# Reshaping a minibinder for a bacterial thioesterase

The target is a thioesterase family protein from Pseudomonadota, possibly a single domain of it. The site is a stretch of strands and their surrounding loops, where charged side chains lie among prolines and other nonpolar residues.

Target sequence: MTERSGARAPCARIRVRAAFHGPPDSGNGGYSAGLIATAIGRELNVRLVRPVPLERELEVIAVEEARWEVRAEGATIATAAPATLSVDVPEPVPYVEAVDVSRHYAGFEQHAFPQCFVCGPQRPVGEGLRIFPGDVPGRGIVAAPWTPAPALESGGAVRPEFIWAALDCPGYFASGSAQVALLGELAVRIERPVHAGERCVVIGWPLAIEGRKHRVGTALFGEHGACCAFGVATWIRVAA

The starting binder has 79 residues and meets the site with three helices: MKLTEEEKRRLREELLERMRRDLERDIEIARRFFSSEEELEREYKDGIVIEYAFEVADDALDLIEDVFDEALREYKERQ

Predicted complex (target, then binder):
Amino acid sequence: MTERSGARAPCARIRVRAAFHGPPDSGNGGYSAGLIATAIGRELNVRLVRPVPLERELEVIAVEEARWEVRAEGATIATAAPATLSVDVPEPVPYVEAVDVSRHYAGFEQHAFPQCFVCGPQRPVGEGLRIFPGDVPGRGIVAAPWTPAPALESGGAVRPEFIWAALDCPGYFASGSAQVALLGELAVRIERPVHAGERCVVIGWPLAIEGRKHRVGTALFGEHGACCAFGVATWIRVAA
Amino acid sequence: MKLTEEEKRRLREELLERMRRDLERDIEIARRFFSSEEELEREYKDGIVIEYAFEVADDALDLIEDVFDEALREYKERQ
């Protein structure tokens, strides 16, 4: 597509470091979406339409008043637009229960991306977020404990892109799918700061299923049970 | 929502033409970001599926995958 946006200067430049990959050669979707939304500085829905390159400069370009494109050497890899976040966040799951159900995380048996920054079981302690959502009996949700490492903080709070990352993979596991799926889009609202060392719980739950499109909710609860952030995502199942 | 067989045939032709153009324009750029042809093809295909999932009826997504495989095969034969 020939676009006459060559006169538009980027409003931001971002880079996804290799450590933050999901699939082997591309950025974790939630982390990447969070980095994009943070660079723009607004509450956005981010749609990922191409693999997010690692270690390359990405340009964020305002293409309309309320629409952005993210480009790698001219190819559009993501788009963003204002989000309308309206979802009923379920009651929190106590931390000790989240620890217990996380022992049965399905990704320990089989995982398409075992080195994923967020939920990969093969990422060592200290490298990945190691968010391992397990089924919470009787509630139709998944839950995982998460205690953010000090390295994730800046300015007294966990950086937004890591909050977005934490709200990535729990949505996948909430859909109840055994099939590989990819994050198509994510929107997140951060309501309260999260601190390193805080014993958090991340939950995910289904919202709607339309063929291969699975809409899900996610939420992050702080140590005292307050909802610190929540998200809505669409996951796309790929053929087996 | 279900497409008739005629609607699927028309959609297939339109998608194939679009994907031929997209591959010609984009895949050389994408190749710069990957060290493995297998990873490139898999991740690029996945991105295409995501993009079109928001444009076409749900029952057409298998068609997207089939059309992409055909377009990619044609592209590789020209290389």
């Amino acid at each position: 597509m020939t676009e006459r946006s060559g006169a538009r200067a980027p409003c931001a430049r971002i880079r996804v470091r290799a450590a933050f990959h999901g699939p082997p050669d591309s950025g974790n979707g939630g982390y990447s979406a969070g980095l994009i939304a943070t660079a723009i500085g607004r509450e956005l829905n981010v749609r990922l339409v191409r693999p997010v390159p690692l270690e390359r400069e990405l340009e964020v370009i305002a293409v309309e008043e309320a629409r952005w494109e993210v480009r790698a050497e001219g190819a559009t890899i993501a788009t963003a637009a204002p989000a309308t976040l309206s979802v009923d966040v379920p009651e929190p799951v106590p931390y000790v229960e989240a620890v217990d159900v996380s022992r049965h995380y399905a990704g320990f048996e089989q995982h398409a991306f075992p080195q994923c920054f967020v939920c990969g079981p093969q990422r060592p302690v200290g490298e990945g977020l190691r968010i391992f959502p397990g089924d919470v009996p009787g509630r139709g949700i998944v839950a995982a404990p998460w205690t953010p490492a000090p390295a994730l903080e800046s300015g007294g709070a966990v950086r937004p892109e890591f909050i977005w990352a934490a709200l990535d993979c729990p949505g996948y596991f909430a859909s109840g799918s055994a099939q590989v799926a990819l994050l198509g889009e994510l929107a997140v609202r951060i309501e309260r700061p999260v601190h390193a060392g805080e014993r958090c719980v991340v939950i995910g739950w289904p919202l709607a299923i339309e063929g291969r499109k699975h809409r899900v909710g996610t939420a992050l609860f702080g140590e005292h049970g307050a909802c610190c952030a929540f998200g809505v995502a669409t996951w796309i199942r790929v053929a087996a | 929502m279900k497409l008739t067989e005629e609607e699927k045939r028309r959609l297939r032709e339109e998608l194939l033409e679009r994907m031929r153009r997209d591959l010609e324009r984009d895949i050389e750029i994408a190749r710069r970001f990957f060290s493995s042809e297998e990873e490139l093809e898999r991740e690029y295909k996945d991105g295409i599926v995501i993009e079109y999932a928001f444009e076409v009826a749900d029952d057409a997504l298998d068609l997207i995958e089939d059309v992409f495989d055909e377009a990619l095969r044609e592209y590789k034969e020209r290389q």

Every structure here is computed, and every verdict on binding comes from a prediction, not a measurement. Each variant is built from the best design so far, the incumbent, and compared with it. Replacements are always in the binder.

## E43→P + E65→K

Q: Does the E43→P + E65→K variant still hold onto the target as well as before?

A: No, it is predicted to hold less well, and it has no reliable pose. E43, in helix 2, lies against target P23 and P51 and hydrogen-bonds to S26. E65, in helix 3, pairs with target R212. Proline may distort the helix and lysine may repel the arginine, but their effects cannot be separated.

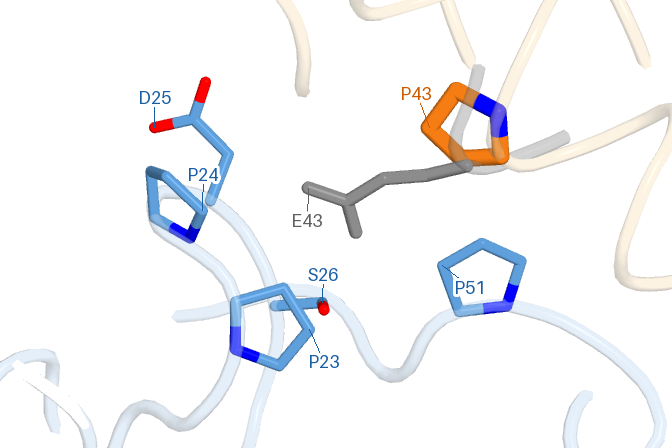
E43→P beside target P23, P24, D25, S26 and P51, with the old side chain gray, the new one orange and target residues blue. Only one of the repeated predictions is pictured each time, with dashes for its possible hydrogen bonds; the text goes by what most predictions agree on, which may be fewer bonds.

## D26→E

Q: What is the expected affinity change for D26→E?

A: A large decrease. D26, in helix 1, forms a salt bridge with target R50. Glutamate keeps the charge and adds one carbon, which might fit poorly here, but with no trustworthy pose the cause stays open.

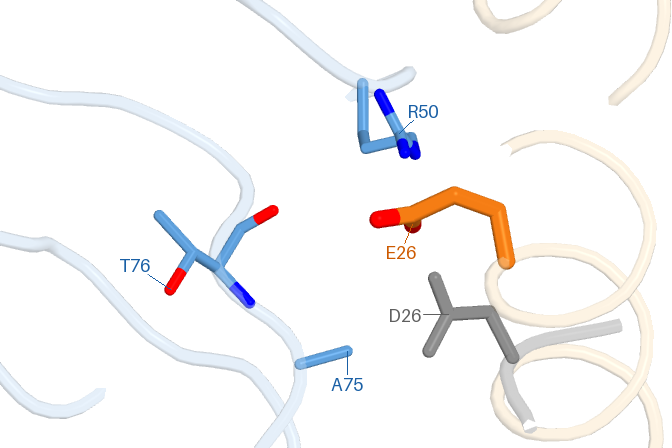
D26→E, overlaid on the earlier pose, near target R50, A75 and T76.

## R32→K

Q: Will R32→K let the binder engage the target more strongly?

A: No, the prediction is much weaker engagement. R32, in helix 1, pairs with target E73 and has a backbone hydrogen bond with target R56. Lysine is also positive, though shorter, yet the variant cannot be placed with confidence. The contacts do not explain so large a drop.

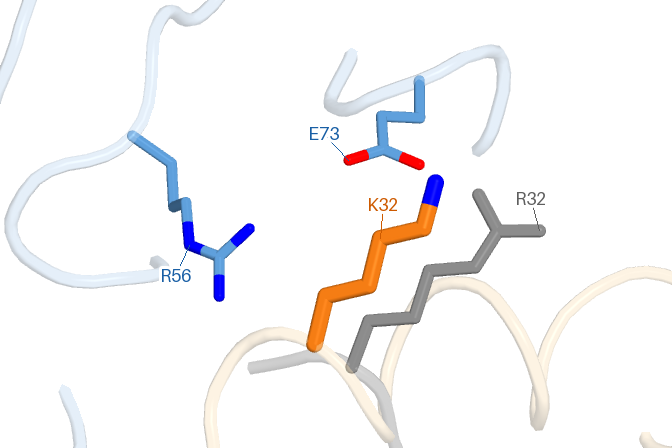
R32→K, overlaid on the earlier pose, with target R56 and E73.

## F33→P

Q: Would F33→P hurt how this binder sticks to the target?

A: Yes, it is predicted to hurt, and the pose becomes uncertain. F33 rests on target P53, R56 and A72. Proline removes that broad aromatic surface and probably strains helix 1. The starting design remains the incumbent.

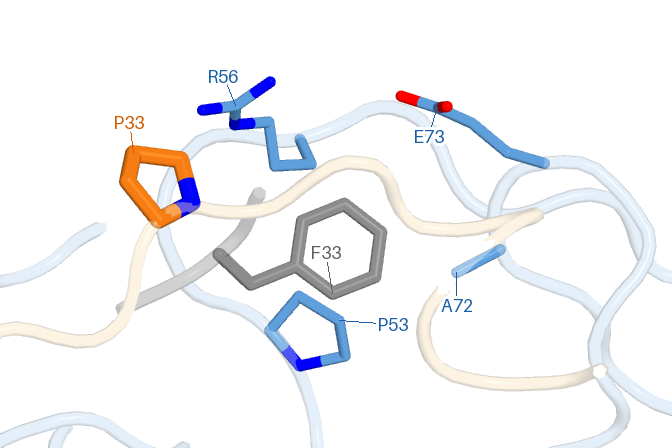
F33→P, overlaid on the earlier pose, among target P53, R56, A72 and E73.

## A57→G + E65→Q

Q: How would binding shift if the binder took on A57→G + E65→Q?

A: It is predicted to strengthen greatly. Position 57, in the loop before helix 3, makes no lasting target contact with either residue. Q65 gives up the glutamate's links to target R212 and A239 and leans on V238. Elsewhere, binder F54 gains contact with target K213, while the bridge from D26 to target R50 disappears.

Glycine may let the loop settle more comfortably, but neither replacement is tested alone. Both enter the new incumbent.

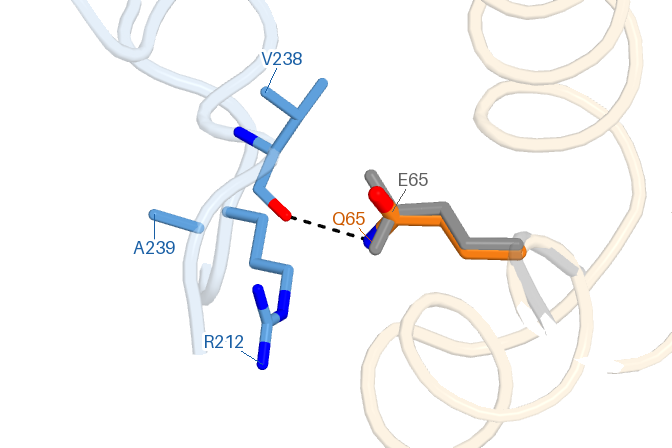
E65→Q beside target R212, V238 and A239.

## I29→L + F54→L + L61→M

Q: Does the I29→L + F54→L + L61→M variant hold on as well as the incumbent?

A: No, its predicted hold is far weaker, with no dependable pose. In the incumbent, I29 touches target A75, L61 touches target R212, and F54 covers a patch including target R47, G184, E185 and T234. All three positions stay hydrophobic, so shape may be the trouble, though no single replacement can be blamed.

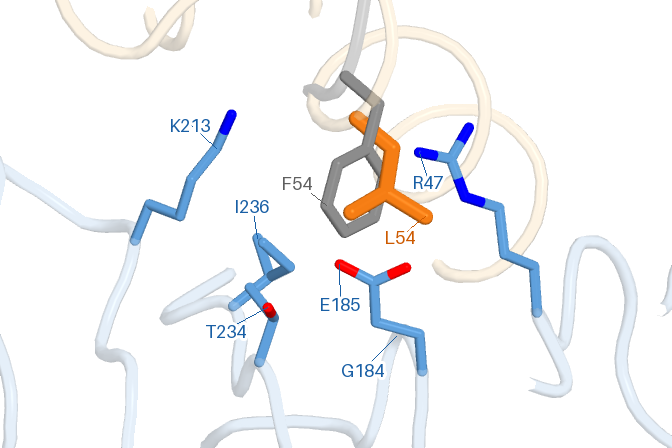
F54→L against target R47, G184, E185, K213, T234 and I236.

## R32→K + E43→Q + Q65→E

Q: What is the expected affinity change for R32→K + E43→Q + Q65→E?

A: An increase. K32 keeps the bridge to target E73 and adds a backbone hydrogen bond with R56. Q43 retains the glutamate's contacts and also bonds to the backbone of target P24, plausibly because an amide can donate a hydrogen bond where a carboxylate cannot. E65 restores the bridge to target R212.

All three are carried forward, with the credit undivided. Notice that R32→K alone fares badly in the starting design, so its effect seems to depend on context.

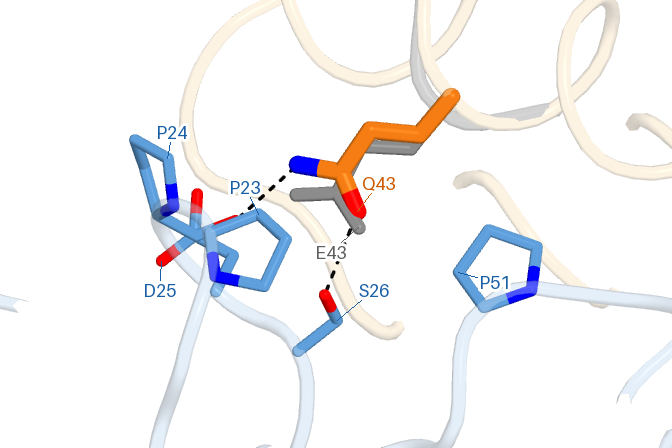
E43→Q with target P23, P24, D25, S26 and P51.

## F34→R + A53→P + L61→V

Q: Will F34→R + A53→P + L61→V let the binder engage more strongly?

A: No, modelled engagement falls sharply and no convincing pose emerges. Loop residue F34 lies on target D25 and P51. A53, in helix 2, touches target I236 and has a backbone hydrogen bond with K213. Losing the ring, constraining the backbone with proline, or shortening L61 beside target R212 could each contribute.

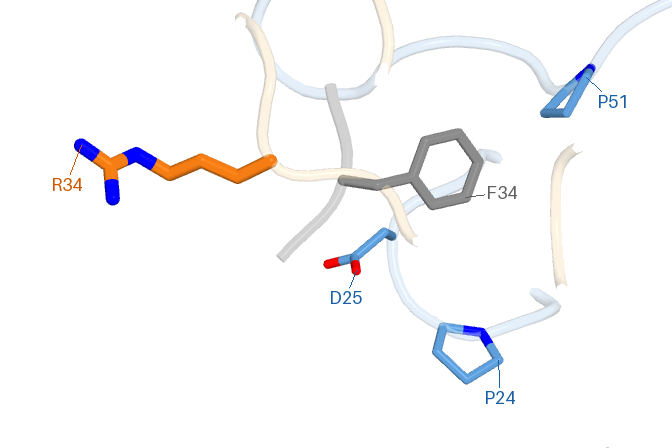
F34→R, overlaid on the earlier pose, near target P24, D25 and P51.

## I50→Y + A53→K

Q: Would I50→Y + A53→K hurt how the binder sticks?

A: Yes, it is predicted to hurt badly, leaving the pose unresolved. I50 sits against target L182, G184 and I236, and A53 shares I236. Both replacements are bulkier and may crowd this nonpolar patch. The lysine also brings positive charge toward target K213.

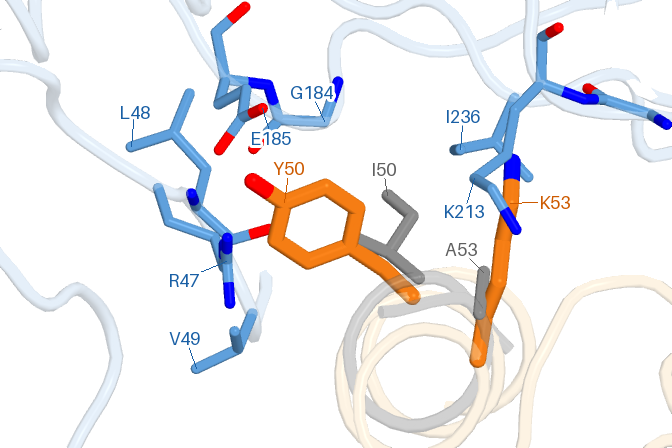
I50→Y + A53→K, overlaid on the earlier pose, with target residues including V49, G184, K213 and I236.

## D62→Y

Q: How would binding shift with D62→Y?

A: By the prediction, it would hardly shift. D62, in helix 3, forms a salt bridge with target R212, which tyrosine only grazes. Binder V49 gains contact with target L182, while I50 loses target I236. This bridge appears dispensable, perhaps because E65 pairs with the same arginine. The incumbent stays.

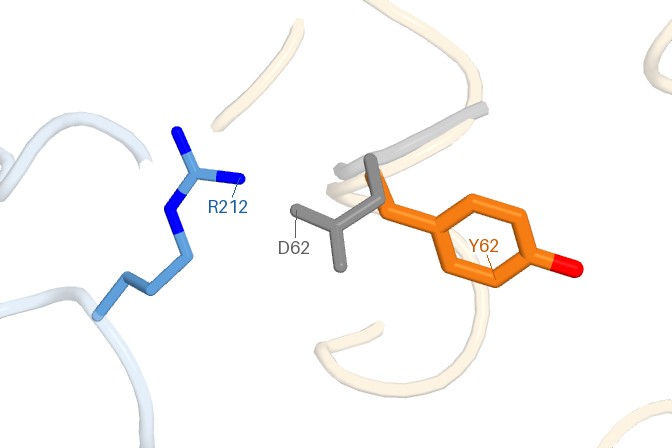
D62→Y beside target R212.

## D46→F + F54→W

Q: Does the D46→F + F54→W variant hold on as well as before?

A: No, it is expected to hold far less well. F46 keeps target L182 and adds V238, while W54 covers much the same patch as phenylalanine, trading target I236 for K213. Farther off, binder Y44 and I48 lose target R50, and I29 loses target A75. The larger side chains may tilt the binder, so a local gain costs contact elsewhere.

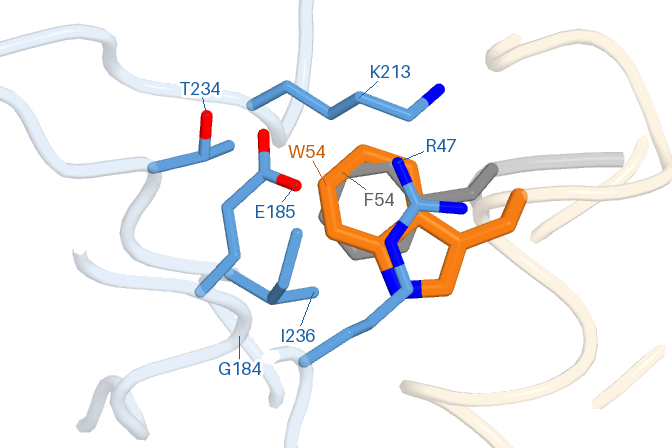
F54→W against target R47, G184, E185, K213, T234 and I236.

## D26→P + K32→E

Q: What is the expected affinity change for D26→P + K32→E?

A: A steep decrease. D26 only brushes target A75 in the incumbent, and P26 makes no persistent contact. E32 loses both of the lysine's partners, target E73 and R56. Binder I29 and F33 shed contacts too, and binder R18 comes close to the like-charged target R50. Helix 1 seems to lift away, whether from the proline, repulsion by E73, or both.

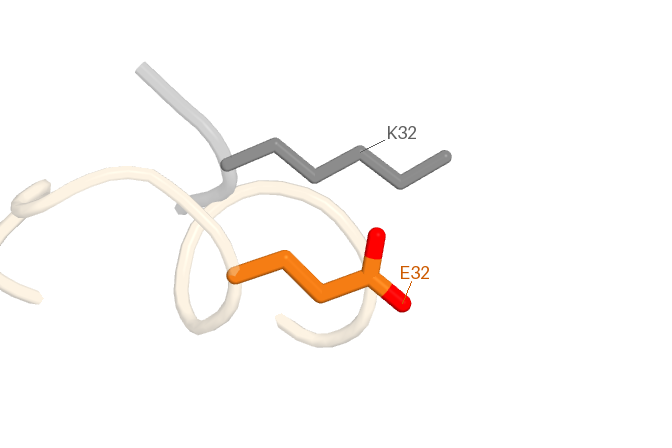
K32→E, with the old binder overlaid on the new pose and no target residue near enough to draw.

## A30→F

Q: Will A30→F let the binder engage more strongly?

A: Yes, stronger engagement is predicted. A30, in helix 1, has no regular contact with the target, whereas phenylalanine reaches target R50, P51, A75 and I77. The ring probably fills vacant space over a largely nonpolar surface. The bridge from D26 to target R50 returns, and binder V49 meets target L182.

There are losses, including F33's contact with target A72 and K32's hydrogen bond with target R56. Still, this replacement stands alone and earns the credit, giving a new incumbent.

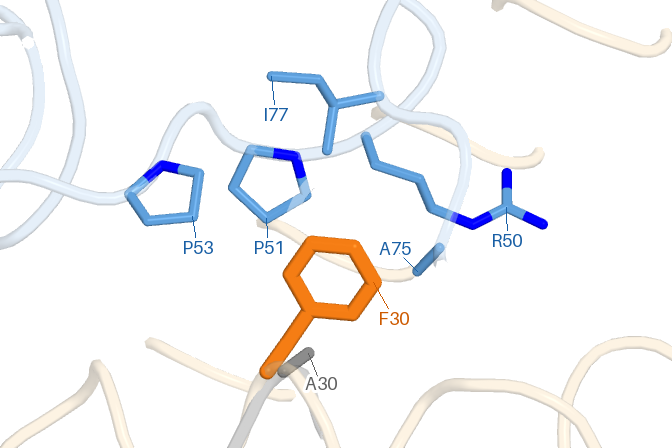
A30→F with target R50, P51, P53, A75 and I77.

## F54→V

Q: Would F54→V hurt how the binder sticks?

A: No, the prediction shows no real effect. Valine keeps only target R47 from the ring's broad patch, and binder I50 and A53 lose target I236. However, new backbone hydrogen bonds link I50 to target R47 and V56 to target K213, and these may compensate. The incumbent keeps F54, though the ring is apparently not essential.

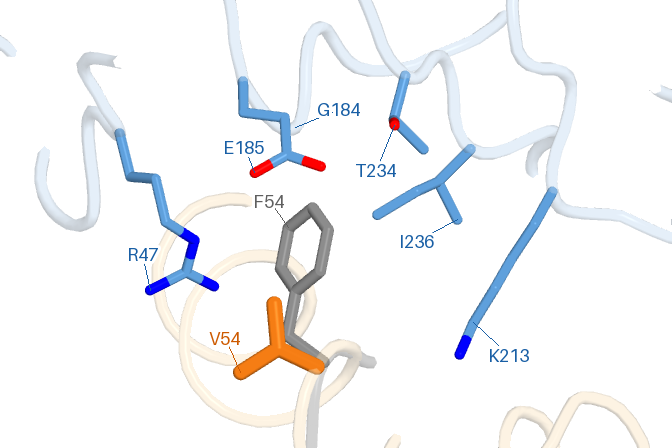
F54→V against target R47, G184, E185, K213, T234 and I236.

## Q43→T + Y44→Q

Q: How would binding shift with Q43→T + Y44→Q?

A: It is predicted to weaken greatly. T43 retains target P51 but loses P23 and the hydrogen bonds to P24 and S26, probably for lack of reach. Q44 scarcely meets target R50, on which the tyrosine rests. Binder F30 also loses target P51, and E39 loses target P24. Either replacement could drive the decline.

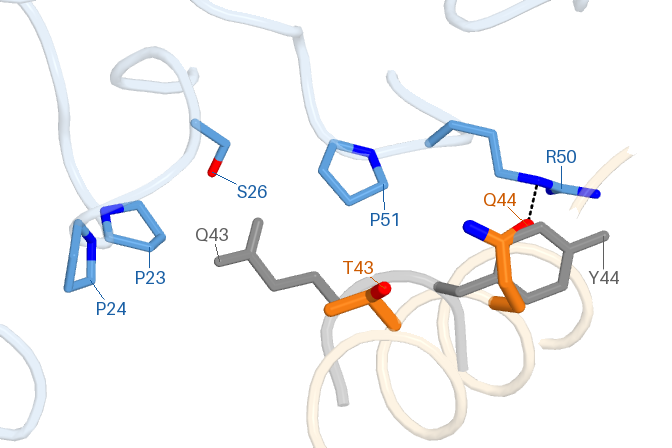
Q43→T + Y44→Q near target P23, P24, S26, R50 and P51.

## What the target asks of a binder

The best design overall carries A30→F + R32→K + E43→Q + A57→G, with position 65 back at glutamate. Its modelled interface is confident, and its predicted binding is far better than at the start.

Final sequence: MKLTEEEKRRLREELLERMRRDLERDIEIFRKFFSSEEELERQYKDGIVIEYAFEVGDDALDLIEDVFDEALREYKERQ

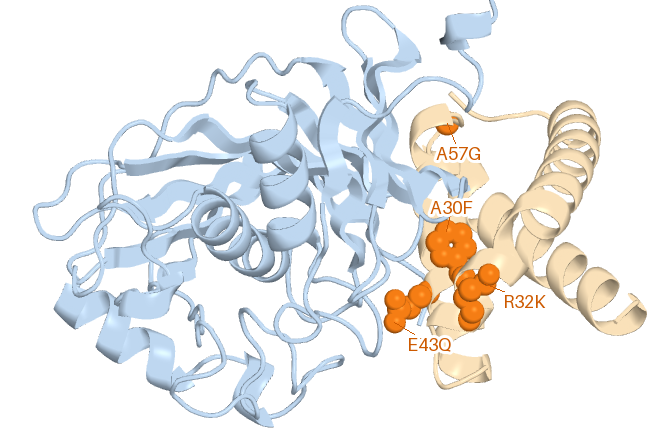
The final complex, with the target pale blue, the binder pale orange and side chains that differ from the start as orange spheres.

The predictions favor aromatic side chains at binder positions 30, 33, 34 and 44, gathered around target R50, P51 and P53. Position 30 has the clearest support. They also favor a long amide at 43 for the target's P23 to S26 loop, a positive charge at 32 facing target E73, and aspartate at 26 near target R50.

Along the target's L182, G184 and I236, compact hydrophobic residues at binder positions 50 and 53 are favored, and 54 accepts phenylalanine or valine. Glycine at 57 accompanies the largest predicted gain, although it is never isolated. Acids at 62 and 65 complement target R212, but each is absent from a variant that fares well.

The predictions argue against prolines in the contacting helices, charge reversals at 32 or 65, and extra bulk on the face formed by 46, 50, 53 and 54, though most of this evidence comes from combined replacements. Added bulk is best supported where it fills empty space, as F30 appears to do.